Refining a minibinder against a Massilia carboxypeptidase-like regulatory domain-containing protein

The target is a carboxypeptidase-like regulatory domain-containing protein from Massilia, possibly just one domain of it: MKKFTLSLAMLALLAGCAGPVKMPKPTYPASYEANLEADYAPFLVDGTAEINGQAFLVQKGGGTVKAAGRVVTLDPVTTISQNWWMQAGRVYMHRASLPPSDSFTKARRTVTADADGRFKFTKLPAGSYYVRSELTWTVPFHGVQGGLLTSREDVAVGETKTIMLNGTK

The starting design is an 85-residue minibinder: GEEFEAELEKVEDDYYSLYVYFNGYEFDIDIDIDEDDEDSEVTLIARKGNITVYVYAYVEDGEVVAEVYGYNFDNPDDDWAQTVR

In silico complex, binder last:
Amino acid sequence: MKKFTLSLAMLALLAGCAGPVKMPKPTYPASYEANLEADYAPFLVDGTAEINGQAFLVQKGGGTVKAAGRVVTLDPVTTISQNWWMQAGRVYMHRASLPPSDSFTKARRTVTADADGRFKFTKLPAGSYYVRSELTWTVPFHGVQGGLLTSREDVAVGETKTIMLNGTK
Amino acid sequence: GEEFEAELEKVEDDYYSLYVYFNGYEFDIDIDIDEDDEDSEVTLIARKGNITVYVYAYVEDGEVVAEVYGYNFDNPDDDWAQTVR
Repeated sequence: MKKFTLSLAMLALLAGCAGPVKMPKPTYPASYEANLEADYAPFLVDGTAEINGQAFLVQKGGGTVKAAGRVVTLDPVTTISQNWWMQAGRVYMHRASLPPSDSFTKARRTVTADADGRFKFTKLPAGSYYVRSELTWTVPFHGVQGGLLTSREDVAVGETKTIMLNGTK
Repeated sequence: GEEFEAELEKVEDDYYSLYVYFNGYEFDIDIDIDEDDEDSEVTLIARKGNITVYVYAYVEDGEVVAEVYGYNFDNPDDDWAQTVR
């Protein structure tokens, strides 16, 4: 049975508990329909909203680790980006697993958090956004540890929204 | 043996230990999670050498579930996933 995968997907569904498998790679179409790419049009121009906040994790024992110098990304929520989010964005991303969409690439915003873990995204159109960062640190005798920081945020026209990016939401 | 193995053990209420073996490294990862709160979830990253382990733990039907992802930065074809209960 270990070498034989008679239909691993079928067997896993029936058993409800499966051993380790090779990491599935995100699956994207070779290209997207024009209407799906066009959903980005409102996000490819400057708006008036802002999202700002602080990125951090609280260690066991109560200490705070601020995401100083960490990259924070912001992606508009569309059908294309939801597909990426469900397959890759909401987990630790270490390899390029991005949808093959020029609009996705153009619409992504990236900033670096300051020494206190604070970040700001300005001139945002109204809409929904995925906000994401990864925060790691060294623990003596245990190596590097950390967590993923995610949030889905809705902003209105001209809104300045302040968030805490402090776990997965 | 397996190149990747994960096992979840309840230590006490709201406290679990996740064992991961991957590519010669062993990880013991503490998971604190409110098992009575169906909305509880936690993510954890652990790294030794060129191996990174990512854990997404949550509560489903009163049980703690851990989705475990292992990344080998020396060999991108040696990345693994396992869900344990």

The binder grips the target with two strands. Its strand 4 pairs with the target strand around V144 to L148, making backbone hydrogen bonds through I45 and R47. At the other edge, binder D79 and A81 pair with target M23 and V21, while W80 and Q82 lie along the same loop. In between, binder Y54, Y69, Y71 and F73 cover target M23, V91, Y92 and H94. Every structure and binding outcome here comes from computation, with nothing measured. Each mutant is compared with its parent, the best design up to that point.

1. Q82W is predicted to be harmless but brings no gain. Tryptophan rests on target G19 and P20, just as glutamine does. This stretch offers little side chain to enclose a ring, which may be why the extra bulk goes unrewarded. The parent stays.

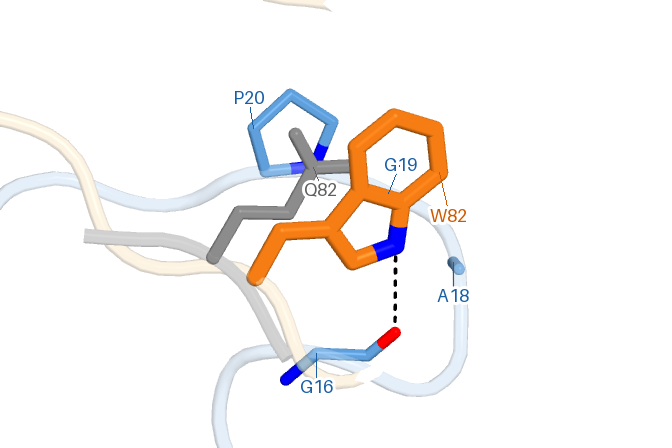
Q82W beside target G16, A18, G19 and P20, with the old side chain gray, the new one orange and target residues blue. These views use one predicted model apiece and draw its polar contacts as dashes; the description keeps to bonds found in a majority of the models.

2. Y71L is expected to give a stronger binder. The tyrosine touches target M23, Y92 and H94 and hydrogen-bonds to the Y92 backbone, whereas leucine keeps only M23. Elsewhere, binder T43 gains backbone pairing with target L148, and binder I45 reaches target E134. The smaller side chain may let strand 4 settle better. L71 is carried forward.

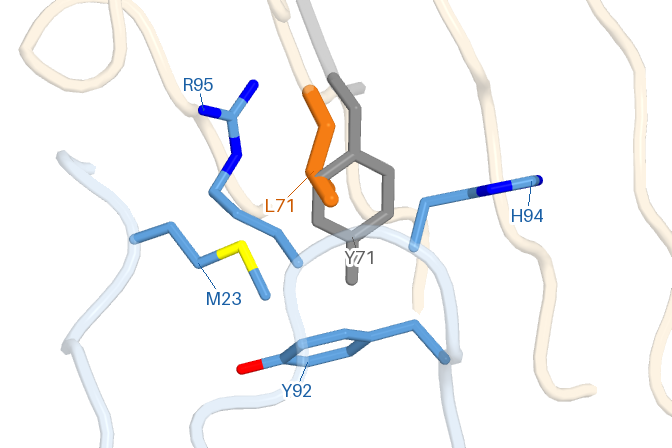
Y71L among target M23, Y92, H94 and R95.

3. With R47N, the modelled interaction gets much weaker. Arginine forms a salt bridge with target E134, lies against V144 and pairs with its backbone. Asparagine touches only target Q145, the binder shifts, and its T43 leaves target L148. A short, neutral side chain probably cannot hold this end of the strand in place, and R47 stays.

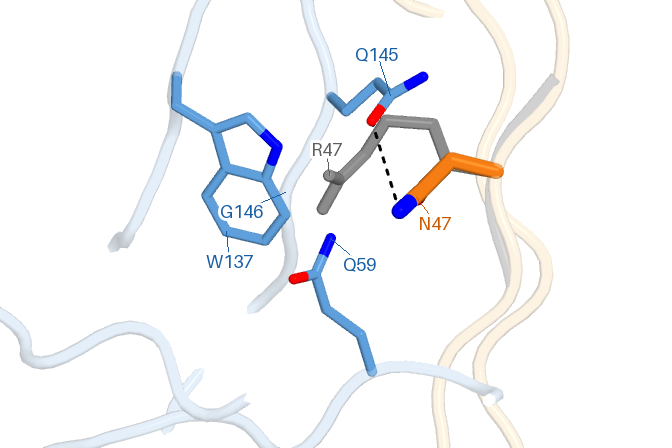
R47N near target Q59, W137, Q145 and G146, with the old binder laid onto the new pose.

4. T43V/A46S is superior by the score. Valine has threonine's shape with a methyl in place of the hydroxyl. It keeps the backbone pairing and side-chain contact with target L148 and adds V91 and T168, while binder E41 gains a hydrogen bond to T168. Residue 46 only grazes target V144 and Q145, before and after. A better match to a largely nonpolar pocket is the likely explanation, though the replacements are not tested separately. Both enter the parent.

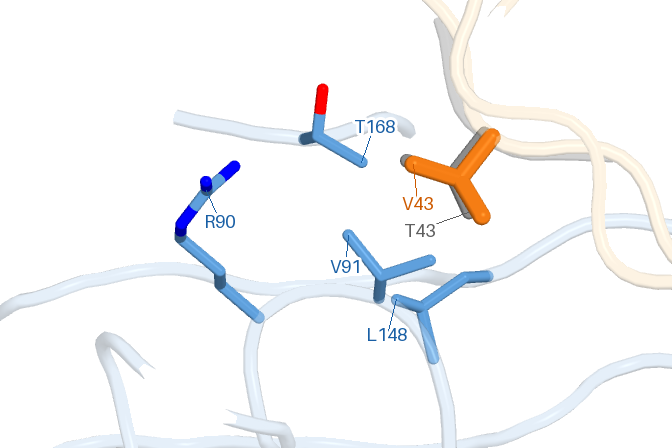
T43V with target R90, V91, L148 and T168.

5. V43L/R47A is predicted to be very harmful. No reliable complex emerges, so I can reason only from the parent. Leucine changes the shape presented to target V91, L148 and T168, and alanine removes most of the side chain lying on V144. Both ends of the paired strand are altered, and either could be responsible. Neither replacement is kept.

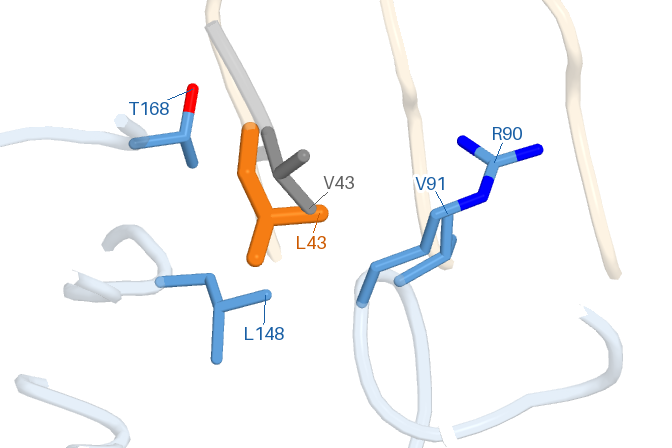
V43L laid onto the parent's pose, beside target R90, V91, L148 and T168.

6. E41A/Y56R is expected to be a far weaker binder. Again the model cannot place it with confidence. Alanine cannot make the glutamate's hydrogen bond to target T168, and arginine puts a positive charge where tyrosine rests on target V91, next to R90. This mutant alone cannot apportion the damage, and the parent stands.

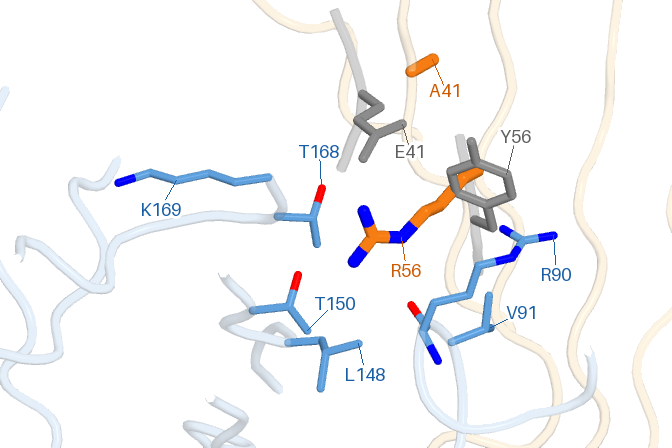
Y56R and E41A laid onto the parent's pose, near target R90, V91, L148, T150, T168 and K169.

7. E3K/V43I/Q82M is inferior by the score. Binder residue 3 has no lasting target contact in either form. Isoleucine keeps valine's partners, while methionine stays on target G19 and P20 but lacks the glutamine's hydrogen bond to the A18 backbone. That loss or crowding at position 43 could contribute, but the contacts do not decide it. The mutant is set aside.

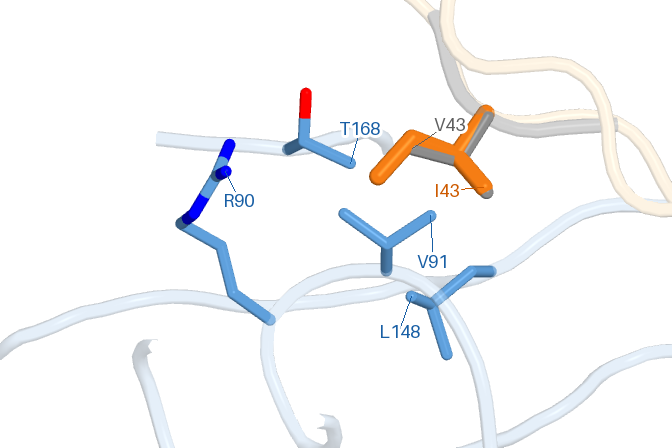
V43I against target R90, V91, L148 and T168.

8. E12K/Y56R/A81L is predicted to be helpful. Binder residue 12 stays clear of the target. Leucine 81 keeps the backbone pairing with target V21 and offers more nonpolar surface to M23, a plausible source of the gain. Arginine 56 still leans on target V91 despite the like charge of R90 nearby, and binder Y69 picks up target Y92. No single replacement can be credited, but R56 is evidently tolerated here, which turns suspicion in mutant 6 toward E41A. All three are carried forward.

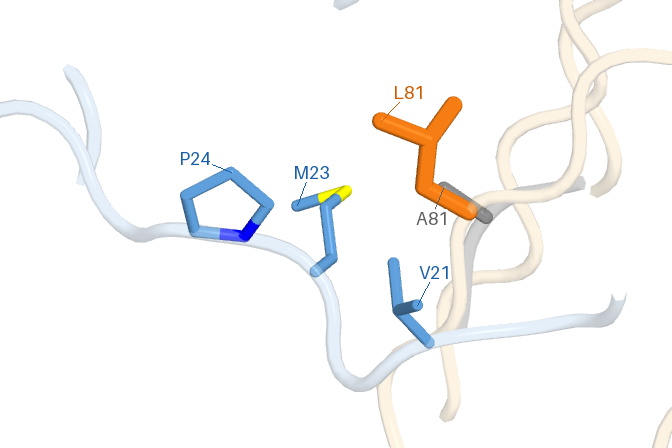
A81L beside target V21, M23 and P24.

9. I45V/Y54M/L81F makes the modelled interaction much weaker. Isoleucine 45 spans target E134, T136, G146 and G147, but valine reaches only G146. Methionine 54 stays on target V91 and Y92 without the tyrosine's hydrogen bond to E134, and binder V43 loses its pairing with target L148. Phenylalanine 81 adds side-chain contact with target V21. Thinner packing at the centre seems the likeliest cause, and the parent is retained.

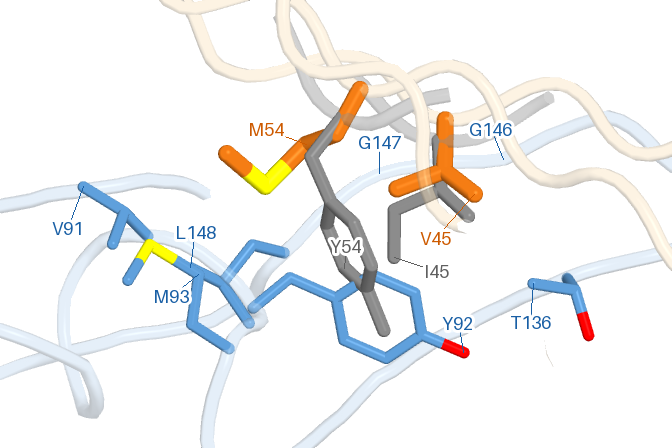
I45V and Y54M among target V91, Y92, M93, T136, G146, G147 and L148.

10. L44A/D77N/L81F is far inferior by the score. Locally, little is lost: residue 44 still only brushes target G146 and G147, residue 77 keeps its backbone bond to K22, and F81 touches V21 and M23. Yet binder V43 leaves target V91, and binder I45 and Y54 lose contacts with E134. Trimming L44 may loosen the binder's own fold, though F81, shared with the previous mutant, is also suspect. None is adopted.

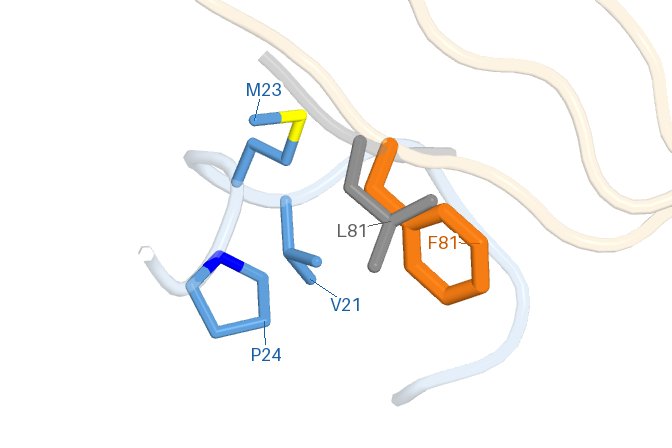
L81F beside target V21, M23 and P24.

11. V43I/Y69F is expected to bind much more weakly. Residue 43 loses target V91 and its backbone pairing with L148, while residue 69, without its hydroxyl, loses Y92. The binder shifts, and its I45 slips off target E134 and T136. Isoleucine fits in mutant 7 with its contacts intact, so its size alone need not explain this disruption. The parent is unchanged.

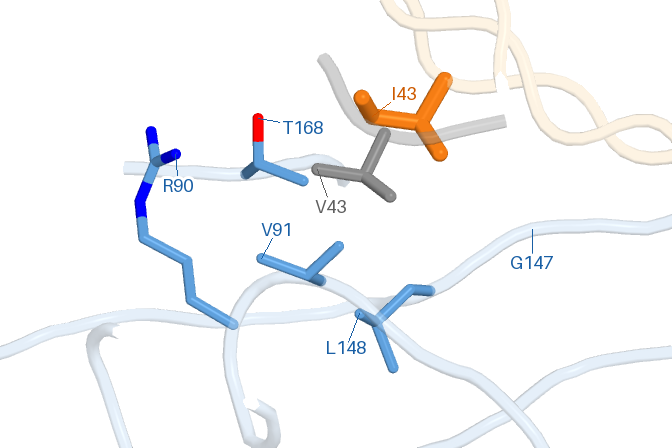
V43I with target R90, V91, G147, L148 and T168.

12. V43T/F73L is predicted to do substantial harm. Threonine retains only side-chain contact with target L148, and the bond from binder E41 to target T168 disappears, roughly undoing the gains of mutant 4. Leucine 73 scarcely reaches target H94, which phenylalanine covers. The result fits a preference for nonpolar valine at 43, although the lost ring may matter too. V43 and F73 remain.

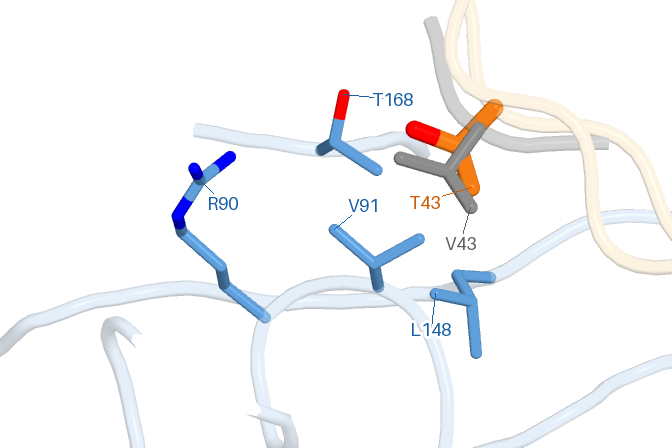
V43T near target R90, V91, L148 and T168.

13. With E5S/E41D/V43A, the modelled interaction weakens sharply. Serine 5 gives up only a marginal contact with target P20, and aspartate 41 preserves the hydrogen bond to T168. Alanine 43, however, loses target V91 and L148, backbone pairing included, and binder Y54 lets go of E134. An underfilled pocket is the simplest reading, and the parent stays.

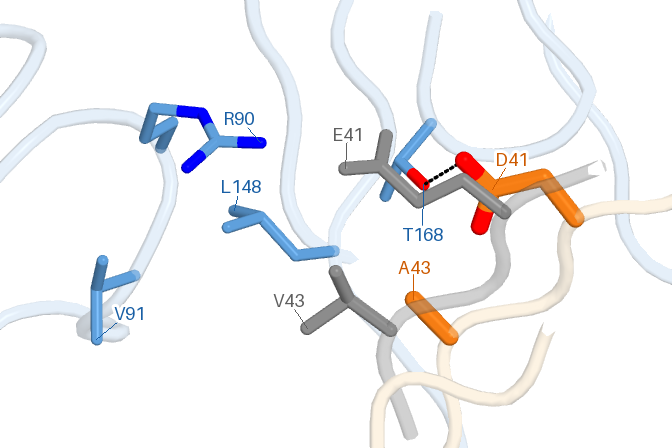
V43A and E41D near target R90, V91, L148 and T168.

14. D30E/S46L/D78Y is much inferior by the score, and yields no dependable binding mode. In the parent, binder D30 has no steady partner, S46 skims target V144 and Q145, and D78 skims K22. Such slight contacts do not explain the result, though added bulk on the paired strand might. These replacements are dropped.

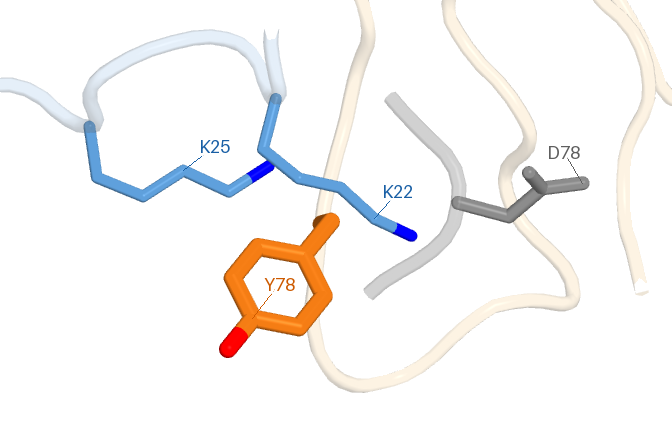
D78Y laid onto the parent's pose, near target K22 and K25.

15. W80Y/L81A/Q82W is predicted to be about neutral. Tyrosine 80 keeps target V21 and K22 but loses P20, while tryptophan 82 covers A18, G19 and P20. Alanine 81 preserves the V21 pairing and M23 contact. Gains and losses may cancel, but leucine is evidently dispensable in this combination. The parent is kept.

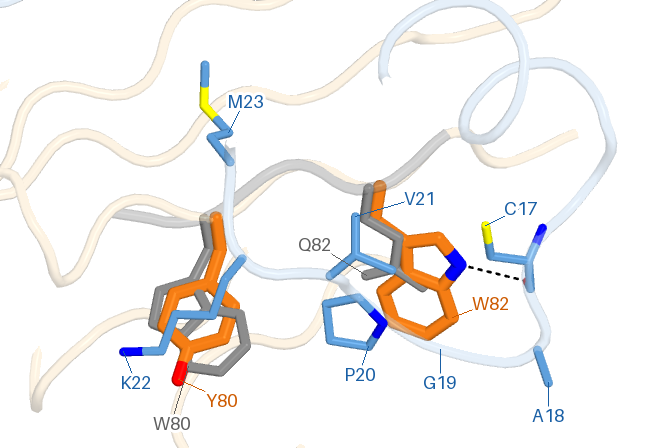
Q82W and W80Y along target C17, A18, G19, P20, V21, K22 and M23.

16. I45T is expected to be a weaker binder. Threonine keeps its pairing and contact with target G146 but loses E134, T136 and G147, just as valine does in mutant 9. This lone replacement suggests that isoleucine's nonpolar reach matters beyond the backbone bond. I45 stays.

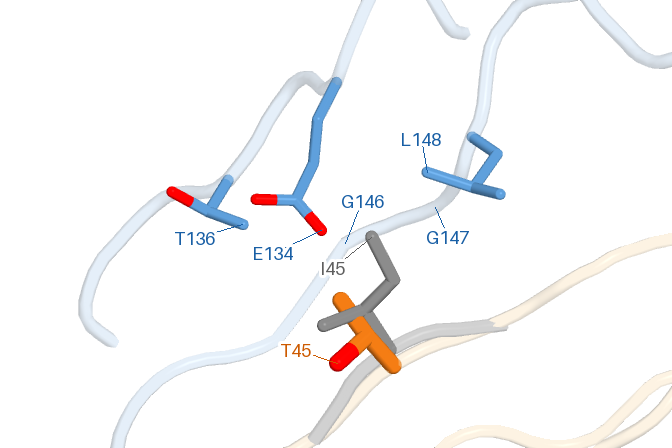
I45T against target E134, T136, G146, G147 and L148.

The best design overall is mutant 8, which carries E12K/T43V/A46S/Y56R/Y71L/A81L. It has a confidently modelled interface and is predicted to bind far better than the start: GEEFEAELEKVKDDYYSLYVYFNGYEFDIDIDIDEDDEDSEVVLISRKGNITVYVRAYVEDGEVVAEVYGLNFDNPDDDWLQTVR

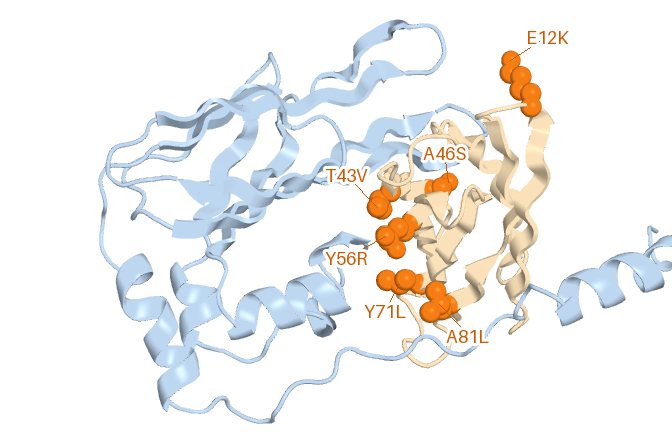
The final complex, with the target pale blue, the binder pale orange and side chains that differ from the start as orange spheres.

The predictions favor a binder that pairs its backbone with both target V144 to L148 and target V21 to M23. Its strand 4 is the demanding side: valine at 43 for the pocket of target V91, L148 and T168, isoleucine at 45 to reach across to T136 and E134, and a long arginine at 47 over V144. A hydrogen-bonding acid at binder 41 and tyrosine at 54 appear to support this arrangement. Over the target's M23, Y92 and H94 surface, leucine is preferred to tyrosine at binder 71, and Y69 and F73 are worth keeping, though neither is tested alone. Binder positions 80 to 82 are more forgiving, provided the backbone pairing survives, although both mutants containing F81 fare poorly. The predictions argue against shortening binder 45 or 47, resizing 43 or making it polar, and assuming that a strand 4 residue with little target contact is free to change.